Shaping a nanobody against DNA polymerase III subunit psi

How does a protein cover an oily surface that has charges scattered through it? Nonpolar side chains gain by leaving water, whereas charged ones pay for burial unless they find a partner. Our target, DNA polymerase III subunit psi from Ferrimonas balearica, poses this problem at a largely helical site where leucines and tryptophans lie among aspartate, glutamate and lysine.

The target sequence is: MTTLTPRQQAALEQMGIRPVALRRPKVPLALIHPADMALEQTQLARDLLLLLEQSLEQCPVAHSENEMPAHRYWVMGTPRPGSATHLFTPRLDKPLSVDDKRRIWRSLQRWL

The starting nanobody is: QVQLVESGGGVVQPGRSLRLSCAASGFGSEYFLEGWYRQAPGKQRELVAYINYDSSIIRYADSVKGRFTISRDNSKNTMYLQMNSLKPEDTAVYYCARFDFLEPNPLYWGQGTQVTVSS

The predicted pose of the binder on its target:
């Protein structure tokens, strides 16, 4: 969606017009994780992001989806079935069982 | 442990072709992706292409689509990257990688092979 320029937005506000389509730009991928997870120190997360053509430095991080508008969300610590817009995995800073790893692999393939 | 060894890099003129090979040693599952990544000086490592065990999942970076072809020969446990119509922008160290999610350390990298495209 094309956003208004700062000049255009200021002009509308001076006229008392609220932009109907104005909203924060969506990022390609946001990472949602528990507050006590040290995401930056989680090598598996970095490796999985590499498969998604993303890096940890490029992805906004938040603790809820409401904090960050995005096209896709990777939500860690909330096991649920995934979709085209949501990847759900366990938190990655703890040991994963073989079954956990297989589930993550199957879910990740939806996005590949 | 799985080890990956790249070969086939070199110096070539623009418009020419090279074929890279990545030989893997060791046993693995069928639950992996293998790929080629490249890193030019001063830049971050970027995906070039990846392929799964039975070649049913193949993906290319937009910058190489139509020019590069990834393939596997499972009898030799070897992945290939055929690079046609090479451009100076393709100059980089090319790394093969295997992501085998069932392994304790799932991501394995080769040592890299230099590809230089210059006149």
């Amino acid at each position: 969606m094309t956003t208004l320029t700062p000049r255009q937005q200021a002009a509308l506000e001076q006229m008392g017009i609220r932009p109907v389509a104005l909203r924060r730009p969506k990022v390609p991928l946001a990472l949602i994780h528990p507050a006590d997870m040290a995401l930056e120190q989680t090598q598996l997360a970095r490796d999985l992001l590499l498969l998604l053509e993303q890096s940890l430095e490029q992805c906004p991080v938040a603790h809820s989806e409401n904090e960050m508008p995005a096209h896709r969300y990777w939500v860690m610590g909330t096991p649920r079935p995934g979709s085209a817009t949501h990847l759900f995995t366990p938190r990655l800073d703890k040991p994963l069982s073989v079954d956990d790893k297989r589930r993550i692999w199957r879910s990740l393939q939806r996005w590949l | 442990q799985v080890q990956l060894v790249e070969s086939g890099g070199g110096v070539v003129q623009p418009g020419r072709s090279l074929r890279l090979s990545c030989a893997a040693s060791g046993f693995g599952s069928e639950y992996f992706l293998e790929g080629w990544y490249r890193q030019a000086p001063g830049k971050q490592r970027e995906l070039v292409a990846y392929i799964n065990y039975d070649s049913s999942i193949i993906r290319y970076a937009d910058s190489v689509k139509g020019r590069f072809t990834i393939s596997r020969d499972n009898s030799k446990n070897t992945m290939y990257l055929q690079m046609n119509s090479l451009k100076p922008e393709d100059t980089a160290v090319y790394y093969c990688a295997r992501f085998d999610f069932l392994e304790p350390n799932p991501l394995y990298w080769g040592q890299g092979t230099q590809v230089t495209v210059s006149s």

Every structure and binding outcome here is a computational prediction, not a measurement. Residues are numbered sequentially along each chain, without an antibody numbering scheme. Each step edits the best nanobody so far, the working design, in its binding loops, the CDRs.

What happens if we change tyrosine 31 to aspartate, where CDR1 rests against the target's Trp105? Predicted binding is about the same, and the edit is set aside. Asp31 still touches Trp105, so that contact does not seem to require a ring.

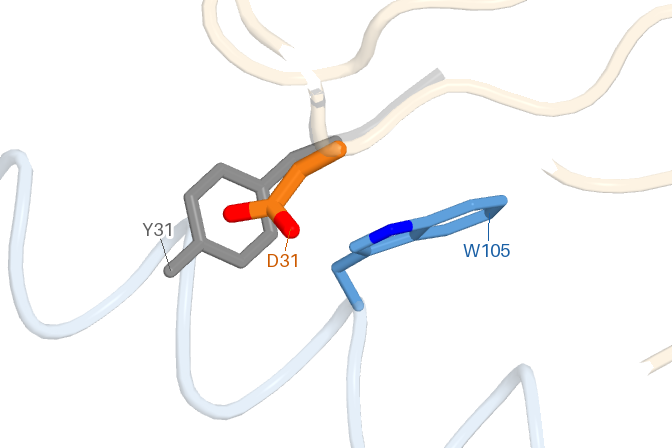
Tyrosine 31 to aspartate beside target Trp105, with the old side chain gray, the new one orange and the target blue. Throughout, dashed lines are the polar contacts of just the one model drawn; the discussion ignores those that don't recur across predictions.

What about glutamate 103 to leucine, in CDR3, where the backbone hydrogen-bonds to the target's Lys101? Expected affinity hardly moves, and Glu103 stays. Leucine makes the same bond, presumably because it needs only the backbone.

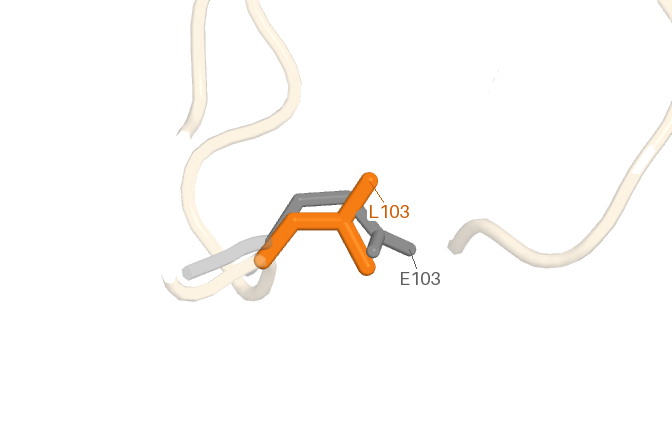
Glutamate 103 to leucine, with no target residue near enough to draw.

Leu107 of CDR3 lies against the target's Asp47. Does changing leucine 107 to methionine matter? Binding is predicted to be essentially unchanged, so we keep the starting design. Methionine also meets Asp47, as might suit a nonpolar chain of similar size.

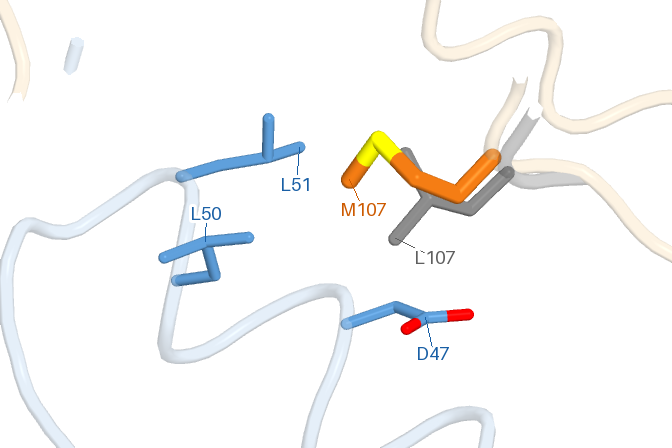
Leucine 107 to methionine near target Asp47, Leu50 and Leu51.

Suppose we pair phenylalanine 99 to methionine with glutamate 103 to isoleucine? In CDR3, Phe99 touches the target's Asp47 and Leu51, while Glu103 has its backbone bond to Lys101. The pair is predicted to weaken binding greatly and is dropped. No reliable bound structure emerges, and we cannot divide the blame between the edits.

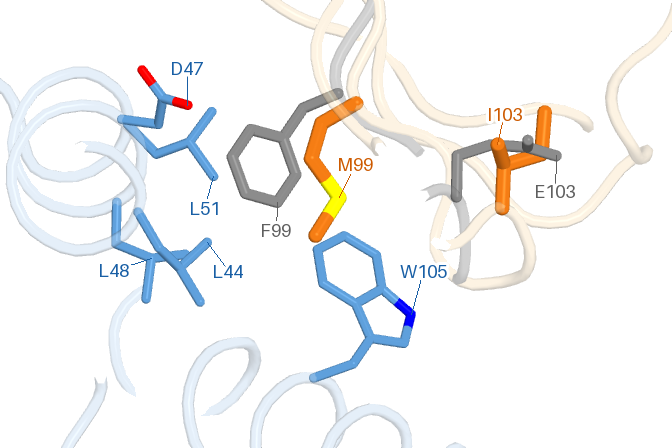
Phenylalanine 99 to methionine and glutamate 103 to isoleucine, overlaid on the earlier pose near target Asp47, Leu51 and Trp105.

The nanobody's Phe101, also in CDR3, sits against the target's Leu48 and Trp105. What follows from phenylalanine 101 to glutamate? It is expected to reduce affinity sharply, so Phe101 stays. The new contacts are uncertain, but burying a charge among nonpolar groups is probably costly.

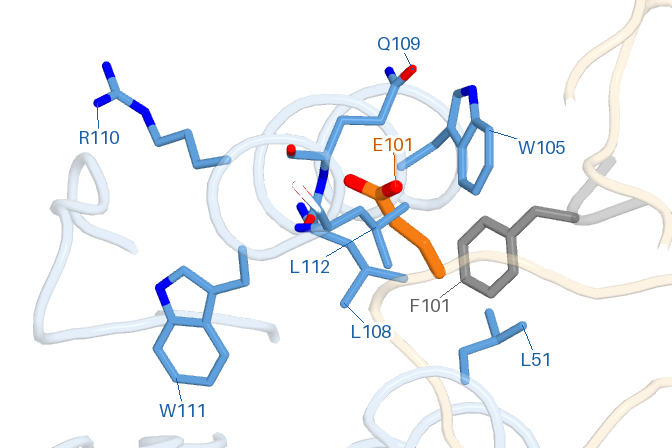
Phenylalanine 101 to glutamate, overlaid on the earlier pose, with target Leu51, Trp105 and Leu108.

How does tyrosine 31 to aspartate fare alongside phenylalanine 99 to lysine? The first ring touches the target's Trp105, the second its Asp47 and Leu51. This combination is predicted to weaken binding and is discarded. It cannot be placed with confidence, but Asp31 alone is neutral, so suspicion falls on lysine, whose charge may suit the nearby leucines poorly despite Asp47.

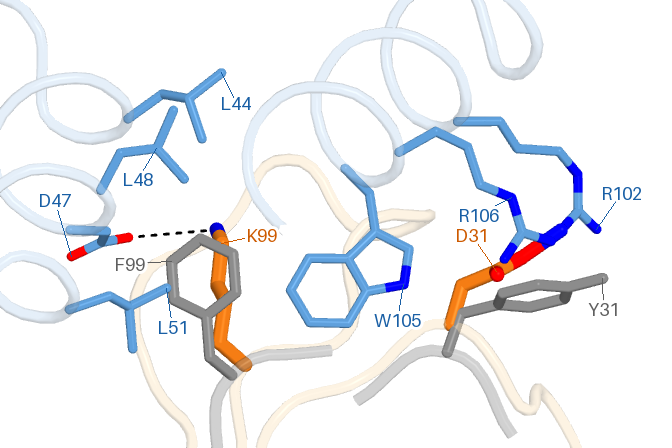
Tyrosine 31 to aspartate and phenylalanine 99 to lysine, with target Asp47, Leu51 and Trp105.

And phenylalanine 99 to leucine together with asparagine 105 to phenylalanine? Phe99 meets the target's Asp47 and Leu51, whereas the nanobody's Asn105 has no consistent partner. The edits are expected to reduce affinity, and neither is kept. With no trustworthy pose, either or both could be responsible.

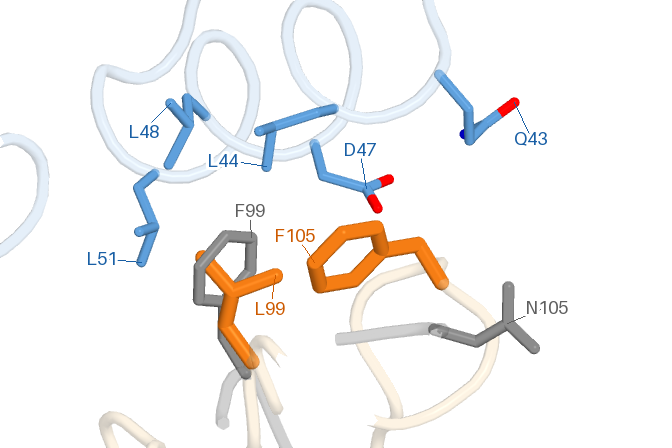
Phenylalanine 99 to leucine and asparagine 105 to phenylalanine, with target Leu44, Asp47 and Leu51.

Pro104 in CDR3 only grazes the target's Lys101. What does proline 104 to glutamine do? Predicted affinity stays level, and proline remains. Glutamine finds no lasting contact, which suggests this side chain contributes little here.

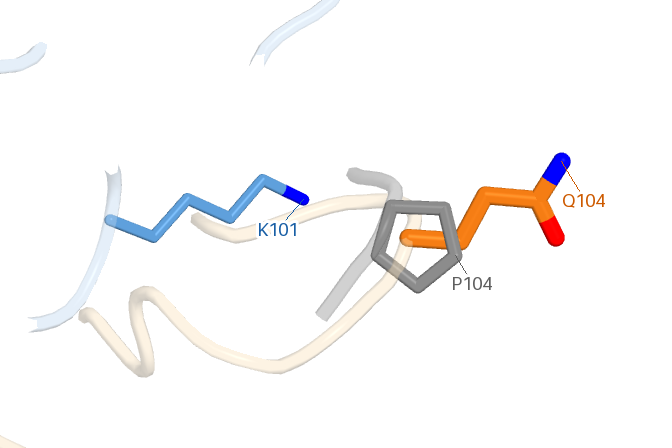
Proline 104 to glutamine near target Lys101.

What if we enlarge the ring that meets the target's Leu48 and Trp105, changing phenylalanine 101 to tryptophan? This is predicted to weaken binding, and we retain phenylalanine. The bound arrangement is unclear, but aromatic character alone appears insufficient, perhaps because space is limited.

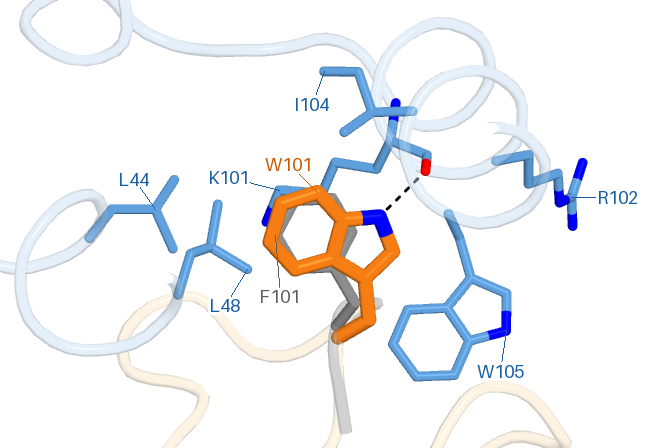
Phenylalanine 101 to tryptophan among target Leu48, Ile104 and Trp105.

What comes of combining tyrosine 31 to aspartate with leucine 107 to methionine, at the contacts with the target's Trp105 and Asp47 respectively? Together they are predicted to strengthen binding, and both enter the working design. Asp31 now hydrogen-bonds to Trp105, plausibly through the ring NH, and Met107 reaches the target's Leu51 as well as Asp47.

Nearby, Phe99 trades the target's Asp47 for Trp105 and Phe101 gains its Leu96, while the nanobody's Leu33 loses Leu51 and Glu103 loses its backbone bond. Since each edit alone is neutral, the benefit seems to come from a joint resettling of the loops.

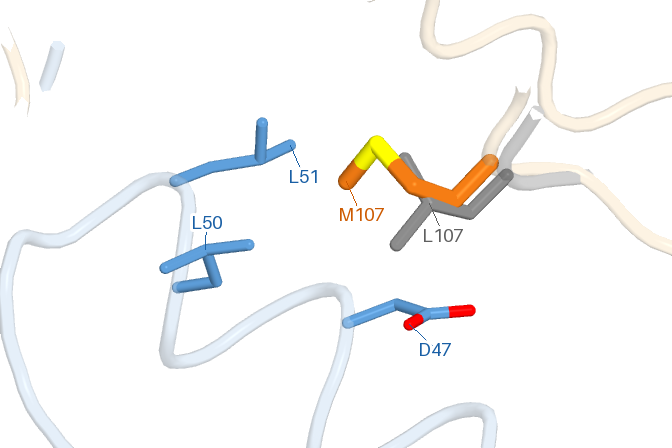
Leucine 107 to methionine, one of the paired edits, with target Asp47, Leu50 and Leu51.

In CDR1, Asp31 now bonds to the target's Trp105 and Leu33 leans on it. Where do aspartate 31 to asparagine and leucine 33 to tyrosine take us? They are expected to reduce affinity severely and are rejected. No dependable pose results. An altered hydrogen bond or crowding by tyrosine could be the cause, but this step cannot separate them.

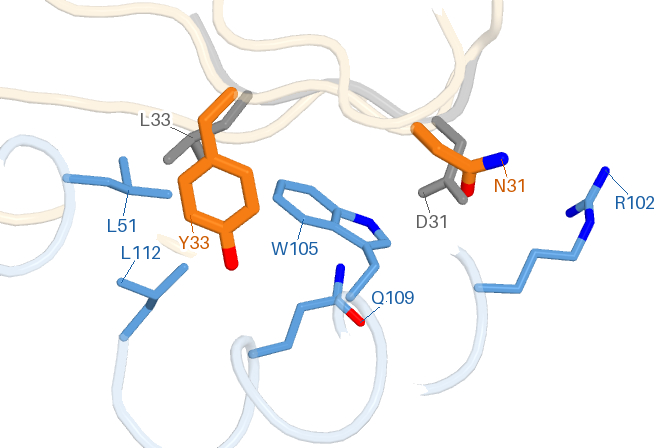
Aspartate 31 to asparagine and leucine 33 to tyrosine, with target Leu51, Trp105 and Leu112.

How about phenylalanine 99 to tryptophan with leucine 102 to tryptophan? Phe99 now contacts the target's Leu48, Leu51 and Trp105, while Leu102 skims its Val98, Lys101 and Arg102. The pair is predicted to weaken binding greatly, so the working design stands. Two bulky rings may overfill the space, although there is no reliable structure to show it.

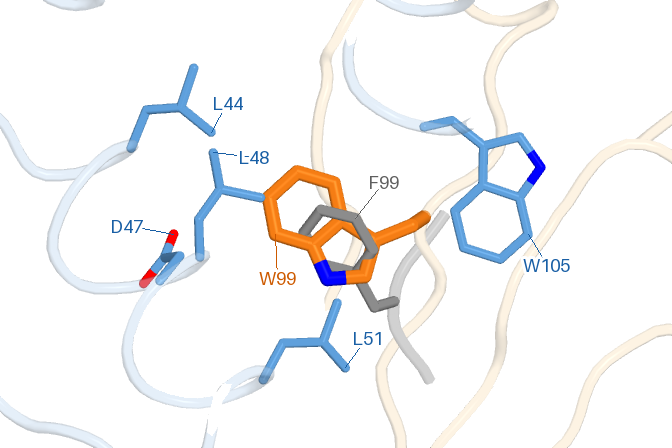
Phenylalanine 99 to tryptophan, one of the paired edits, with target Leu48, Leu51 and Trp105.

What is the effect of leucine 33 to threonine alone, at its contact with the target's Trp105? It is expected to reduce affinity steeply, and Leu33 stays. The variant's placement is uncertain, but a shorter, more polar side chain probably covers the tryptophan less well.

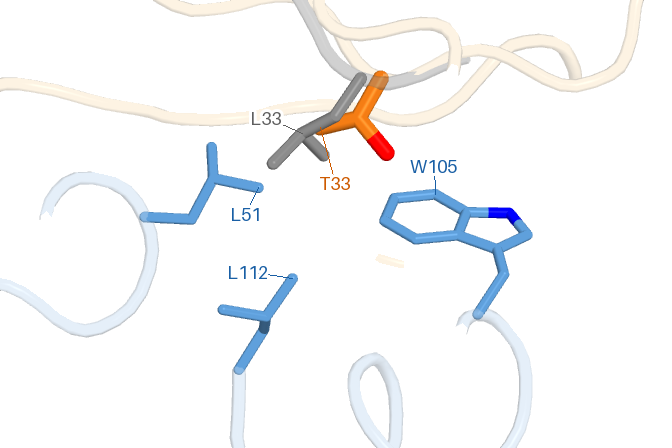
Leucine 33 to threonine near target Leu51, Trp105 and Leu112.

The nanobody's Glu103 now only brushes the target's Lys101. What does glutamate 103 to leucine do in this setting? It is expected to enhance affinity and is carried forward. Leu103 touches Lys101 just as lightly, so the contacts do not explain the gain. Notice that the same edit is neutral in the starting design.

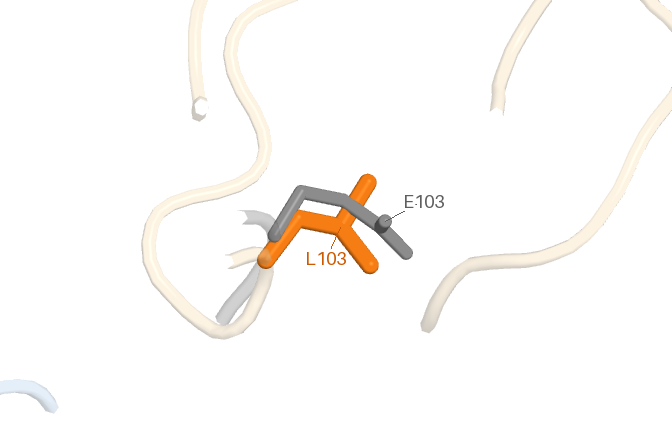
Glutamate 103 to leucine, with no target residue within drawing range.

Phe32 in CDR1 makes only glancing contact with the target's Trp105. What happens with phenylalanine 32 to glycine? The edit is predicted to weaken binding greatly and is dropped. Gly32 still grazes Trp105, but Asp31 loses its hydrogen bond, and Phe99 and Phe101 lose the target's Leu44 and Leu96 respectively. The ring likely braces the loops in a way that flexible glycine cannot.

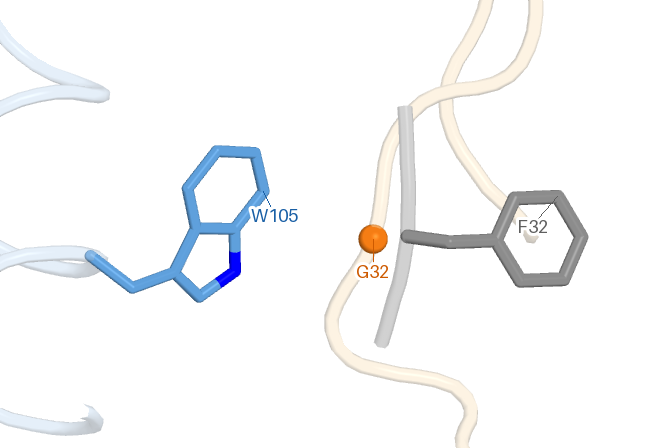
Phenylalanine 32 to glycine beside target Trp105.

What of phenylalanine 99 to isoleucine with phenylalanine 101 to glutamine? Both rings now touch the target's Leu44, Leu48 and Trp105, with Phe99 also reaching Asp47 and Leu51, and Phe101 reaching Leu96, Lys101 and Ile104. The pair is expected to reduce affinity sharply and is not kept. No convincing pose appears. Lost nonpolar contact is a reasonable guess, though neither edit is isolated.

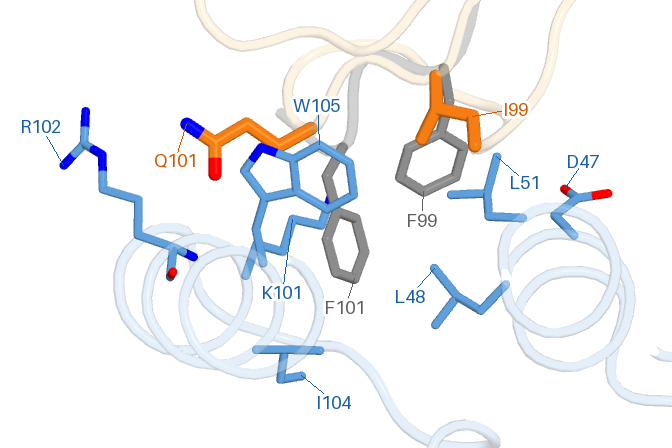
Phenylalanine 99 to isoleucine and phenylalanine 101 to glutamine, overlaid on the earlier pose near target Leu48, Ile104 and Trp105.

And phenylalanine 99 to leucine by itself, replacing that ring against the target's Leu44, Asp47, Leu48, Leu51 and Trp105? This is predicted to strengthen binding and joins the working design. Leu99 retains only Leu48. Meanwhile Asp31 settles against Trp105, Tyr50 of CDR2 gains the target's Leu51, and Ile57 of CDR2 moves from its Gln109 to Leu112, although Phe101 gives up Leu44 and Leu96.

A smaller side chain may let the other loops seat better. The earlier loss involving Leu99 comes with phenylalanine at nanobody position 105 and a different background, either of which could explain the contrast.

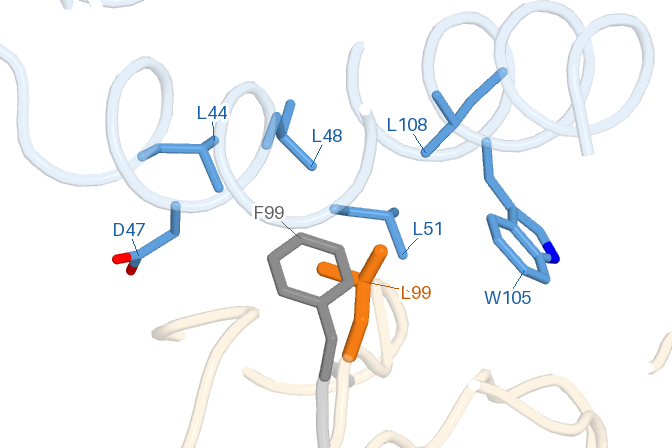
Phenylalanine 99 to leucine among target Leu48, Leu51 and Trp105.

The nanobody's Phe101 now lies against the target's Lys101, Ile104 and Trp105. How does phenylalanine 101 to arginine fare? It is expected to reduce affinity greatly, so phenylalanine stays. The pose is unresolved, but a positive charge probably sits badly beside a lysine and nonpolar neighbours.

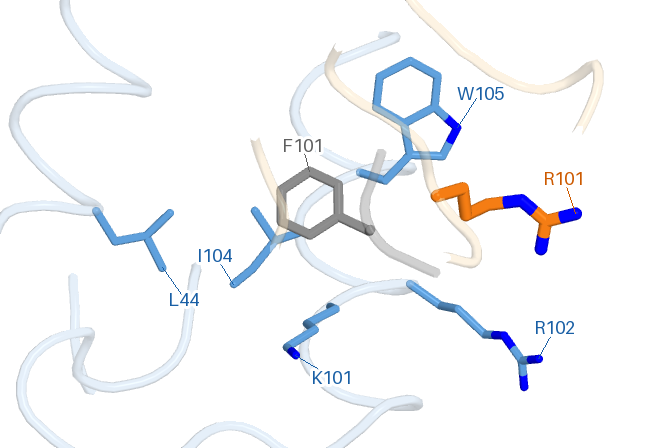
Phenylalanine 101 to arginine near target Lys101, Ile104 and Trp105.

The best design overall carries Asp31, Leu99, Leu103 and Met107. It is predicted to bind far more strongly than the start, with moderate confidence in its modelled interface.

Its sequence is: QVQLVESGGGVVQPGRSLRLSCAASGFGSEDFLEGWYRQAPGKQRELVAYINYDSSIIRYADSVKGRFTISRDNSKNTMYLQMNSLKPEDTAVYYCARLDFLLPNPMYWGQGTQVTVSS

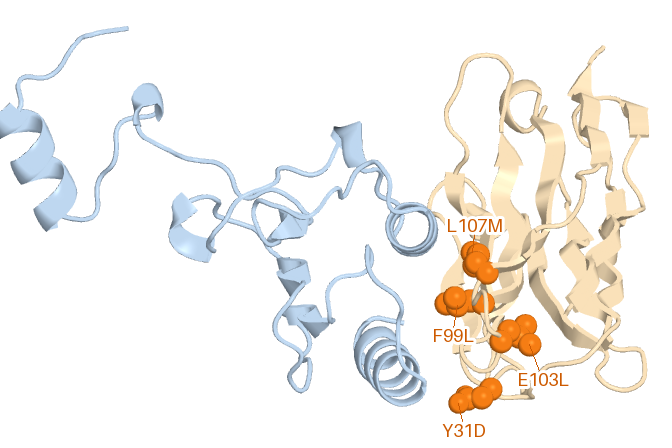
The final complex, with the target pale blue, the nanobody pale orange and the side chains that differ from the start as orange spheres.

What, then, does this target want? The predictions favor nonpolar cover around its Trp105, with a polar partner alongside. The nanobody's Phe101 lies against Trp105, Ile104 and Lys101, its Leu33 spans Leu51, Trp105 and Leu112, and its Asp31 supplies the hydrogen bond, a gain seen together with Met107. Leucine is favored at positions 99 and 103 once that pair is present, and Phe32 appears to support the loops. Around this core, the nanobody's Tyr50 and Ile57 cover the target's Leu112, while framework residues Tyr37, Arg45 and Trp109 gather on its Leu50.

The predictions disfavor charge or a larger ring at nanobody position 101, threonine at 33, glycine at 32 and probably lysine at 99. Overall, they favor nonpolar side chains sized to fit together, even where a larger one would touch more of the target.